# Substitutions in a nanobody against a Fructobacillus DUF2969 protein

The target is a DUF2969 domain-containing protein from Fructobacillus.

Target sequence: MSKKNQSFAVSLKKEGDLVKVFVDEREIGQIEENQGTFAGTLGKQVVIASAQSEDEALQAMLASYNLYY

Starting nanobody, numbered sequentially like the target: QVQLVESGGGSVQAGGSLRLSCAASGTTSSIYLVGWFRQAPGKEREGVAALNVDSGIAYYADSVKGRFTVSLDNAKNTVYLQMNSLKPEDTALYYCAARVSSNYYSIFGDDYDYWGQGTQVTVSA

Predicted complex (target, then binder):
């Protein structure tokens, strides 16, 4: 395990079946569970349609967020 | 085969700070997500903070963002929850939990594989 990972601090706000995702108090997107998989979006763009876990969806969203912002 | 023991709970006035510890033992190399949960009397248990120990990403419930910080001491196999600017509504029994399975899950879901016994935090006005 790496001793010094770059880390994100992510806030999650559950609103029904939707989880809003915040970085630095800015809403960057959301996660929606759909039939046992997780879709992650940044703004209106679907970044991952069928992740196997919320964590996988979040990691994909954060990777894409880093590239554009 | 993972045992989790919480410590560091206690009583503090509003605005104060506490640091909770979650000491892990057993097959700790299989842990990839550690979560902190809390349950106040008459309320549902809720997730508070979590740390993916592989990626280093920390997750926080909206209610505690900016006030709580989760961190890991690999040498001690211990995850900490630093709680600052405590409020009376933070009063609860706090649990740490560990996830080693990779099935369908949410970050703050109830399907963690191992749970500690809990440590009480009481914040007075």
């Amino acid at each position: 395990m790496s001793k010094k990972n770059q880390s994100f601090a992510v806030s999650l706000k559950k609103e029904g079946d939707l989880v809003k995702v915040f970085v630095d108090e800015r809403e960057i997107g959301q996660i929606e569970e759909n039939q046992g998989t997780f879709a992650g979006t940044l703004g209106k763009q679907v970044v991952i349609a069928s992740a196997q876990s919320e964590d996988e969806a979040l990691q994909a969203m954060l990777a894409s967020y880093n590239l554009y912002y | 085969q993972v045992q989790l023991v919480e410590s560091g709970g206690g009583s503090v006035q509003a605005g104060g700070s506490l640091r909770l510890s979650c000491a892990a033992s057993g097959t700790t190399s299989s842990i990839y997500l550690v979560g902190w949960f809390r349950q106040a009397p008459g309320k549902e248990r809720e997730g508070v903070a979590a740390l993916n120990v592989d990626s280093g990403i920390a997750y926080y419930a909206d209610s505690v963002k900016g006030r709580f910080t989760v961190s890991l001491d690999n040498a001690k196999n211990t995850v900490y929850l630093q709680m600052n600017s405590l409020k009376p509504e933070d009063t609860a029994l706090y649990y740490c939990a560990a996830r080693v399975s990779s099935n369908y899950y949410s970050i703050f879901g109830d399907d963690y594989d191992y749970w500690g016994q809990g440590t009480q935090v009481t914040v007075s006005a």

All structures and changes in binding described here are computed predictions, not measurements.

## CDR2 and CDR3 side chains

The first mutant carries I57M, in CDR2 of the starting nanobody, which serves as the reference. Ile57 rests against the target's helical Leu62. The substitution is predicted to weaken binding. The mutant cannot be placed reliably on the target, so its contacts are unknown, but flexible methionine may fit this spot less well than a compact, branched side chain.

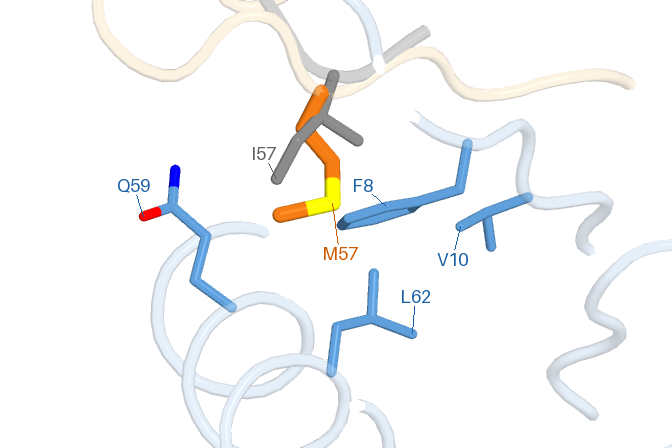
I57M beside target Phe8, Val10, Gln59 and Leu62, with the old side chain gray, the new one orange and target residues blue. Dashes in these pictures mark polar contacts in a single prediction; some don't hold up in repeat predictions, and the text doesn't count them.

Y104G removes a CDR3 ring that lies against target Gly36 and Gln52 and hydrogen-bonds to the latter. It is predicted to be harmless, though no help. Gly104 only grazes target Gln52 and Ser53, and the nanobody's Tyr105 loses contact with target Ser53 and Asp55. Meanwhile, nanobody Tyr32 gains a hydrogen bond to Asp55, which may compensate. The reference stays the same.

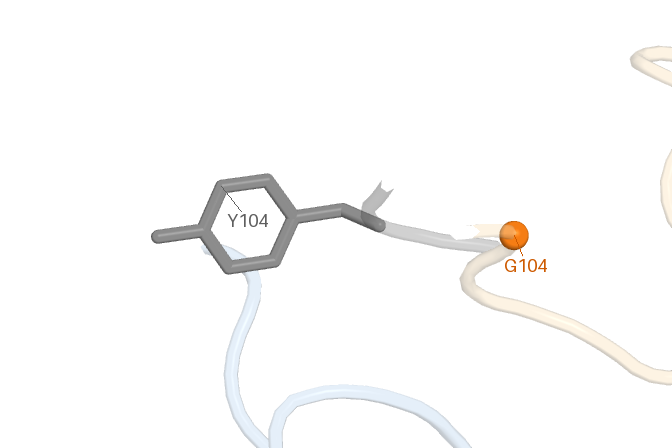
Y104G, with the old nanobody laid onto the new pose and no target residue close enough to draw.

Further along CDR3, I107S replaces an isoleucine that touches target Leu12, Glu54, Asp55 and Leu58 and makes a backbone hydrogen bond to Glu54. The predicted effect is strongly negative, and no dependable pose emerges. Serine could still make the backbone bond, so the likelier cost is the lost nonpolar bulk against the two leucines.

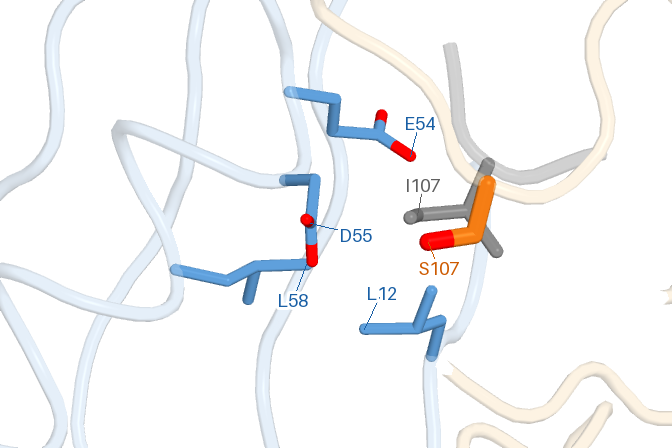
I107S overlaid on the reference pose, with target Leu12, Glu54, Asp55 and Leu58.

F108S alters the next residue, whose ring sits against target Leu12. This is predicted to destabilize the complex greatly, leaving the binding mode unresolved. The ring probably shields Leu12 from water and may also support the CDR3 loop.

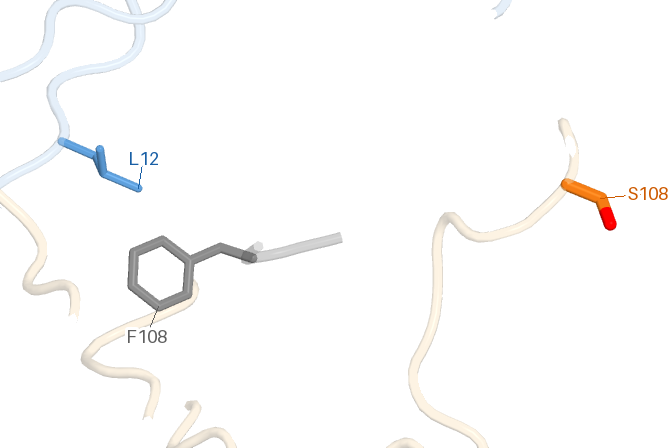
F108S overlaid on the reference pose, with target Leu12.

The next mutant combines G56N, Y104S and I107S. Gly56 in CDR2 brushes target Ser7 and Phe8, Tyr104 meets Gly36 and Gln52, and Ile107 lies against Leu12, Glu54, Asp55 and Leu58. Together they are predicted to be very harmful, with no trustworthy placement. I107S alone could account for this, so little is learned about the other two.

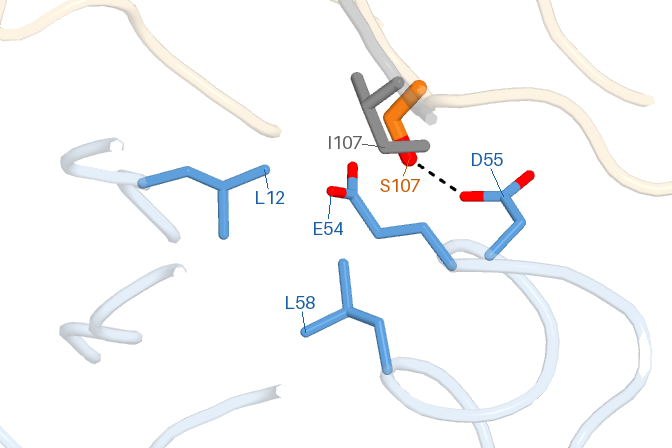
I107S in the combined mutant, with target Leu12, Glu54, Asp55 and Leu58.

## CDR2 along the target's strand

Y59F removes the hydroxyl from a tyrosine that contacts target Val10, Leu12 and Leu58 and hydrogen-bonds to Asp55. It is predicted to weaken binding sharply. The pose becomes uncertain even though the ring remains, which suggests that the hydroxyl helps position CDR2 against the acidic helix.

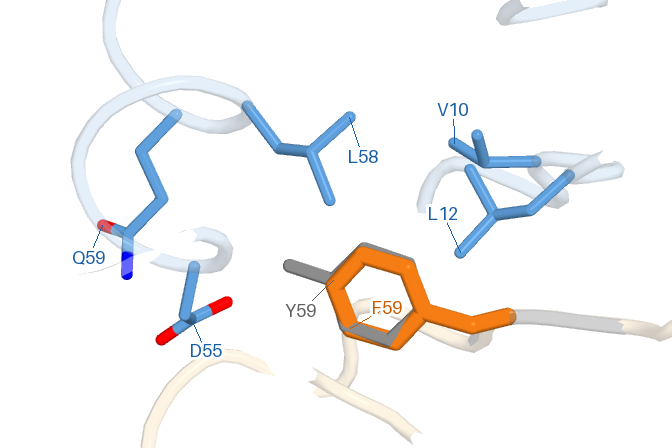
Y59F overlaid on the reference pose, with target Val10, Leu12, Asp55, Leu58 and Gln59.

A58K lengthens a residue whose backbone hydrogen-bonds to the backbones of target Phe8 and Val10, as in a β-sheet. The predicted effect is negative, and the mutant has no reliable pose. Lysine can make the same backbone bonds, so the old contacts do not explain this, although its length or charge may disturb the pairing.

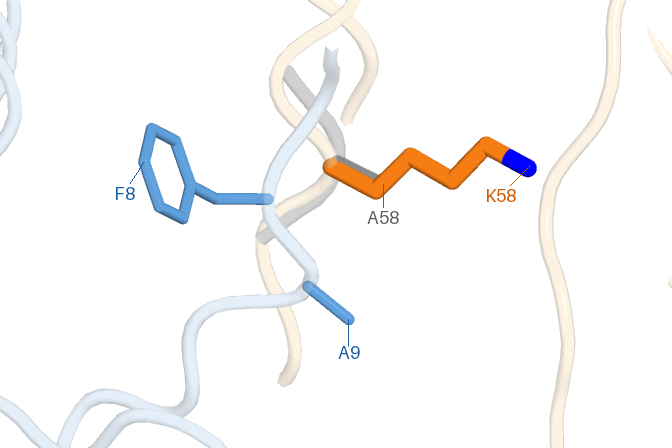
A58K beside target Phe8 and Ala9.

## The loops facing the target's helix

S55A, N103G and Y105F come together. Ser55 in CDR2 only skims target Gln6 and Gln59, and Asn103 in CDR3 skims Gln52 and Ser53. Tyr105 leans on target Ser53 and Asp55 and shares a backbone hydrogen bond with Glu54. The combination is predicted to strengthen binding and becomes the reference.

Ala55 now settles against Gln59, Gly103 remains peripheral, and Phe105 keeps only the backbone bond. Elsewhere, nanobody Gly56 gains a backbone bond to target Phe8, Tyr104 reaches Glu33, and Ser106 hydrogen-bonds to Glu54. Nanobody Tyr60 loses contact with Ala9, as Ile107 does with Leu12 and Leu58. The loops appear to resettle, and no single substitution can be credited.

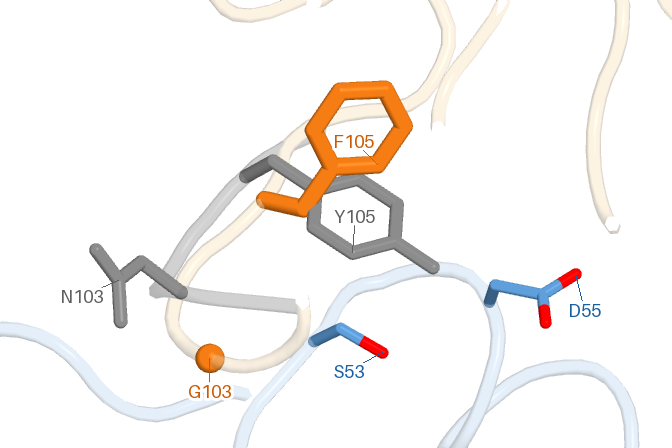
Y105F and N103G beside target Ser53 and Asp55.

Another mutant joins V34Y, I57L and S106L. Val34 in CDR1 has no lasting target contact, Ile57 touches target Gln59 and Leu62, and Ser106 bonds to Glu54. The set is predicted to destabilize the complex severely, and its placement is unclear. Tyrosine might crowd the nanobody's interior, or leucine might suit Glu54 poorly, but these effects cannot be separated.

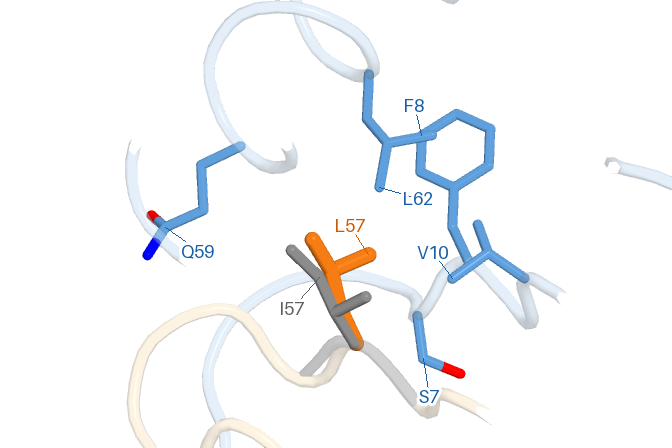
I57L overlaid on the reference pose, with target Ser7, Phe8, Val10, Gln59 and Leu62.

Y59D puts an acid in place of the tyrosine that spans target Val10, Leu12 and Leu58 and bonds to Asp55. It is predicted to be very harmful, and no credible pose results. Aspartate probably leaves the nonpolar patch uncovered while bringing a like charge near Asp55.

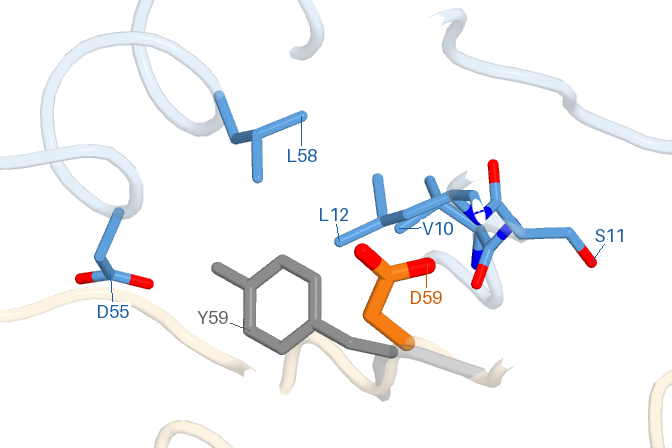
Y59D overlaid on the reference pose, with target Val10, Ser11, Leu12, Asp55 and Leu58.

In CDR1, L33F enlarges a leucine with no persistent target contact. The predicted effect is positive, and this mutant takes over as the reference. Phe33 reaches target Asp55, and neighboring Tyr32 gains a hydrogen bond to the same residue, while Gly56 loses its backbone bond to target Phe8. The larger ring seems to close a gap, drawing CDR1 into the interface.

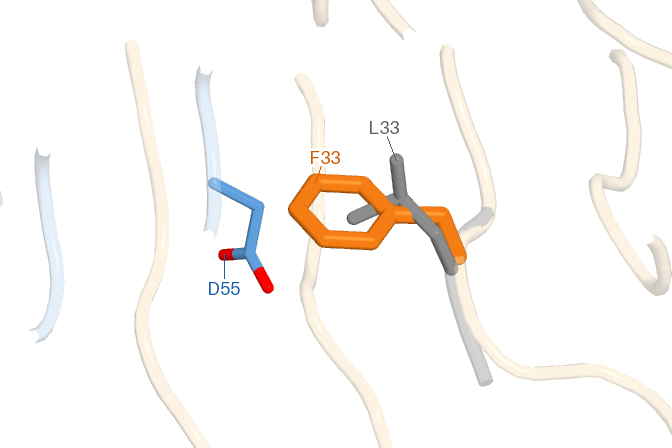
L33F beside target Asp55.

D54S, G56Q and Y59S all fall in CDR2. Asp54 lightly touches target Ser2, and Gly56 passes close to Lys4, Gln6, Ser7 and Phe8. Tyr59 still covers Val10, Leu12 and Leu58 and bonds to Asp55. This mutant is predicted to weaken binding greatly and cannot be positioned with confidence. Losing Tyr59 is a plausible cause, given the other substitutions there, but its companions may contribute.

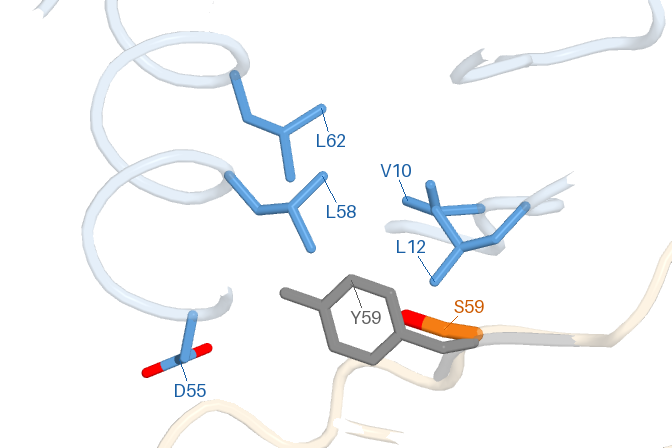
Y59S overlaid on the reference pose, with target Val10, Leu12, Asp55, Leu58 and Leu62.

S106R exchanges the CDR3 serine that hydrogen-bonds to target Glu54 for arginine. It is predicted to stabilize the complex and is carried into the reference. Arg106 lies against both Phe38 and Glu54 of the target, without the serine's hydrogen bond. Its reach probably buries more surface, and its positive charge should suit the acidic surroundings, although no salt bridge is evident.

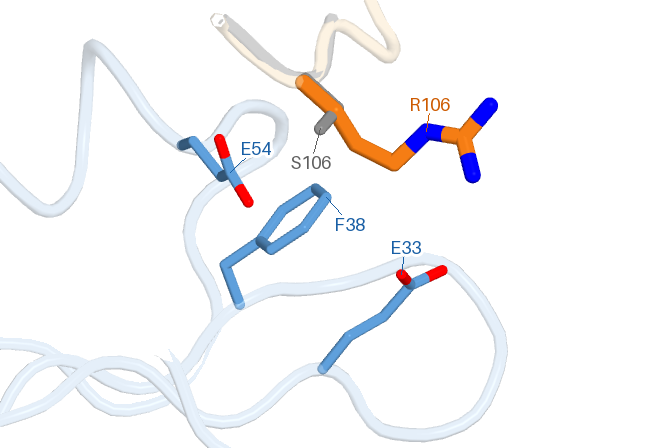
S106R beside target Glu33, Phe38 and Glu54.

## Around the target's Asp55, Leu62 and Glu54

N52T changes a CDR2 asparagine that hydrogen-bonds to target Asp55. The predicted effect is strongly negative, with no convincing pose. Threonine can also donate a hydrogen bond, but its shorter, branched side chain may not reach the carboxylate.

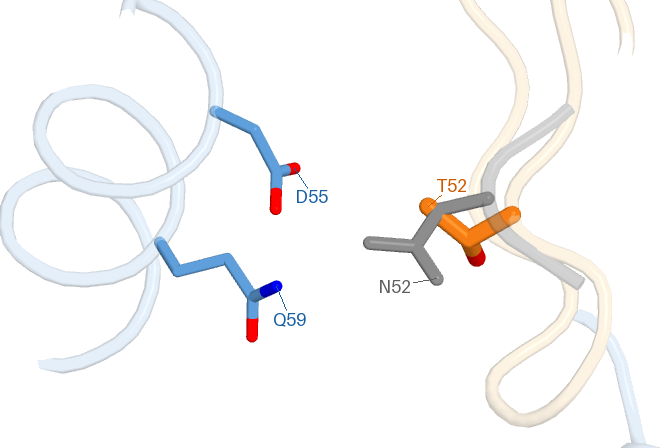
N52T overlaid on the reference pose, with target Asp55 and Gln59.

I57L now appears alone, at a point where Ile57 contacts target Phe8 and Leu62. It is predicted to leave binding about the same and is not adopted. Leu57 makes only glancing contact with target Gln59 and Leu62, and the nanobody's Ala58 loses its backbone bond to Val10. A branched aliphatic residue seems sufficient here. This also points toward V34Y or S106L in the earlier combination, though the background differs.

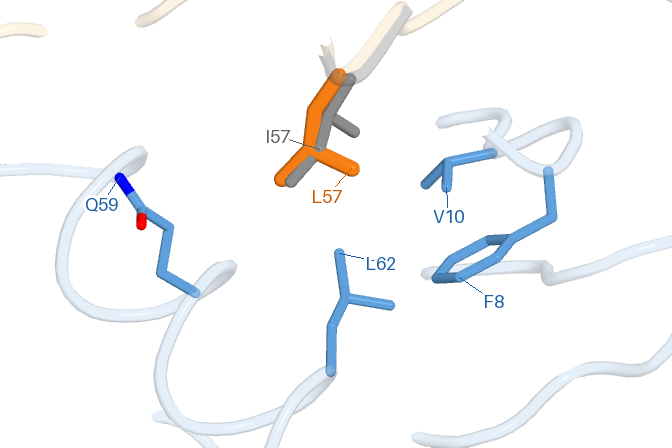
I57L beside target Phe8, Val10, Gln59 and Leu62.

R106G strips away the side chain lying against target Phe38 and Glu54. This is predicted to be highly harmful, and the pose is no longer well defined. Glycine offers neither arginine's reach nor serine's hydroxyl, and it may also loosen CDR3.

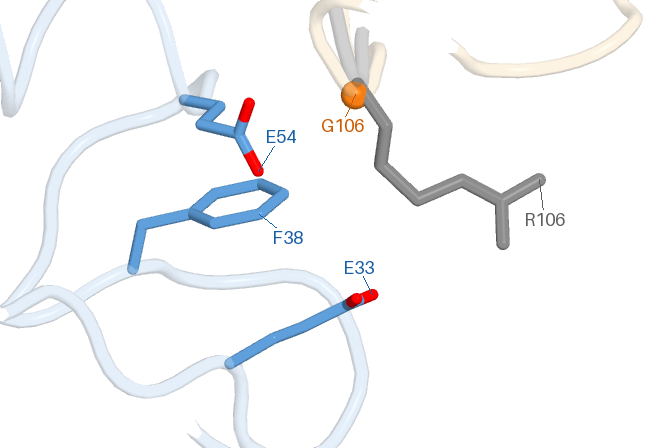
R106G beside target Glu33, Phe38 and Glu54.

Y32Q replaces the CDR1 tyrosine that touches and hydrogen-bonds to target Asp55. The predicted effect is neutral, so the reference keeps Tyr32. Gln32 makes no consistent target contact, suggesting that this bond is dispensable, perhaps because nanobody Asn52 already serves Asp55.

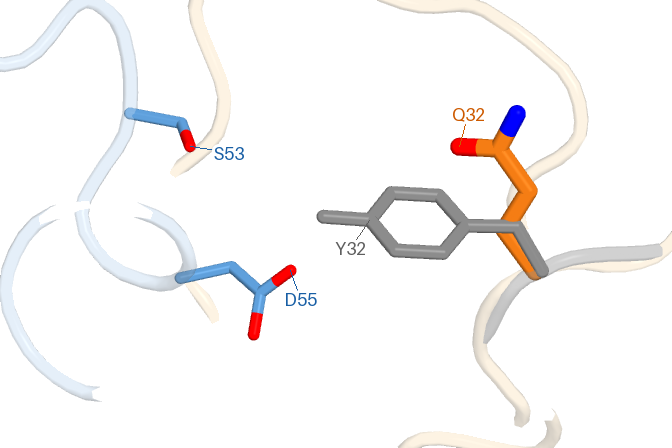
Y32Q beside target Ser53 and Asp55.

## The interface as a whole

The best design carries L33F, S55A, N103G, Y105F and S106R. Together they are predicted to strengthen binding greatly over the starting nanobody, although the modelled interface is only moderately certain.

Final sequence: QVQLVESGGGSVQAGGSLRLSCAASGTTSSIYFVGWFRQAPGKEREGVAALNVDAGIAYYADSVKGRFTVSLDNAKNTVYLQMNSLKPEDTALYYCAARVSSGYFRIFGDDYDYWGQGTQVTVSA

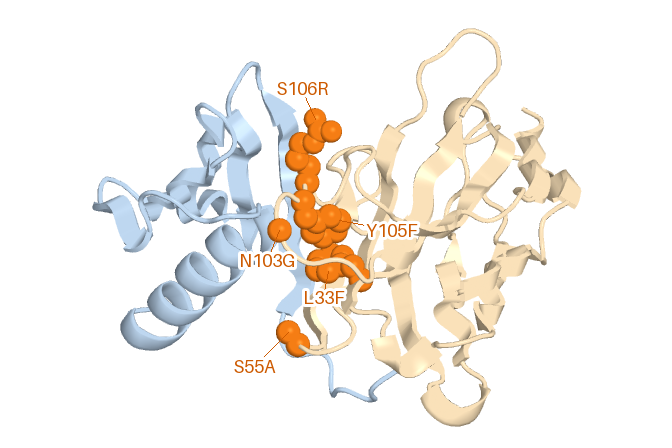
The final complex, with the target pale blue, the nanobody pale orange and the side chains that differ from the start as orange spheres.

The predictions favor an interface that holds both a strand and a helix of the target. Nanobody Ala58, Tyr60 and Asp62 pair through their backbones with target Phe8, Val10 and Leu12. Beside this pairing, nanobody Tyr59, Ile107 and Phe108 cover the nonpolar patch around Leu12, and each is best kept. Position 59 prefers tyrosine even over phenylalanine, although its hydrogen bond to Asp55 is not seen in the final model. Position 57 takes isoleucine or leucine near target Leu62.

At the helix, the predictions favor Asn52 as a hydrogen-bond partner for target Asp55, with a phenylalanine at nanobody position 33 alongside. Target Glu54 is held by the backbone of nanobody residues 105 and 107, while arginine at 106 extends across it to Phe38. The tyrosines at nanobody positions 32 and 104 appear more negotiable.

The substitutions to avoid, as predicted, are serine at 107 or 108, replacements for Tyr59, threonine at 52, methionine at 57, lysine at 58 and glycine at 106.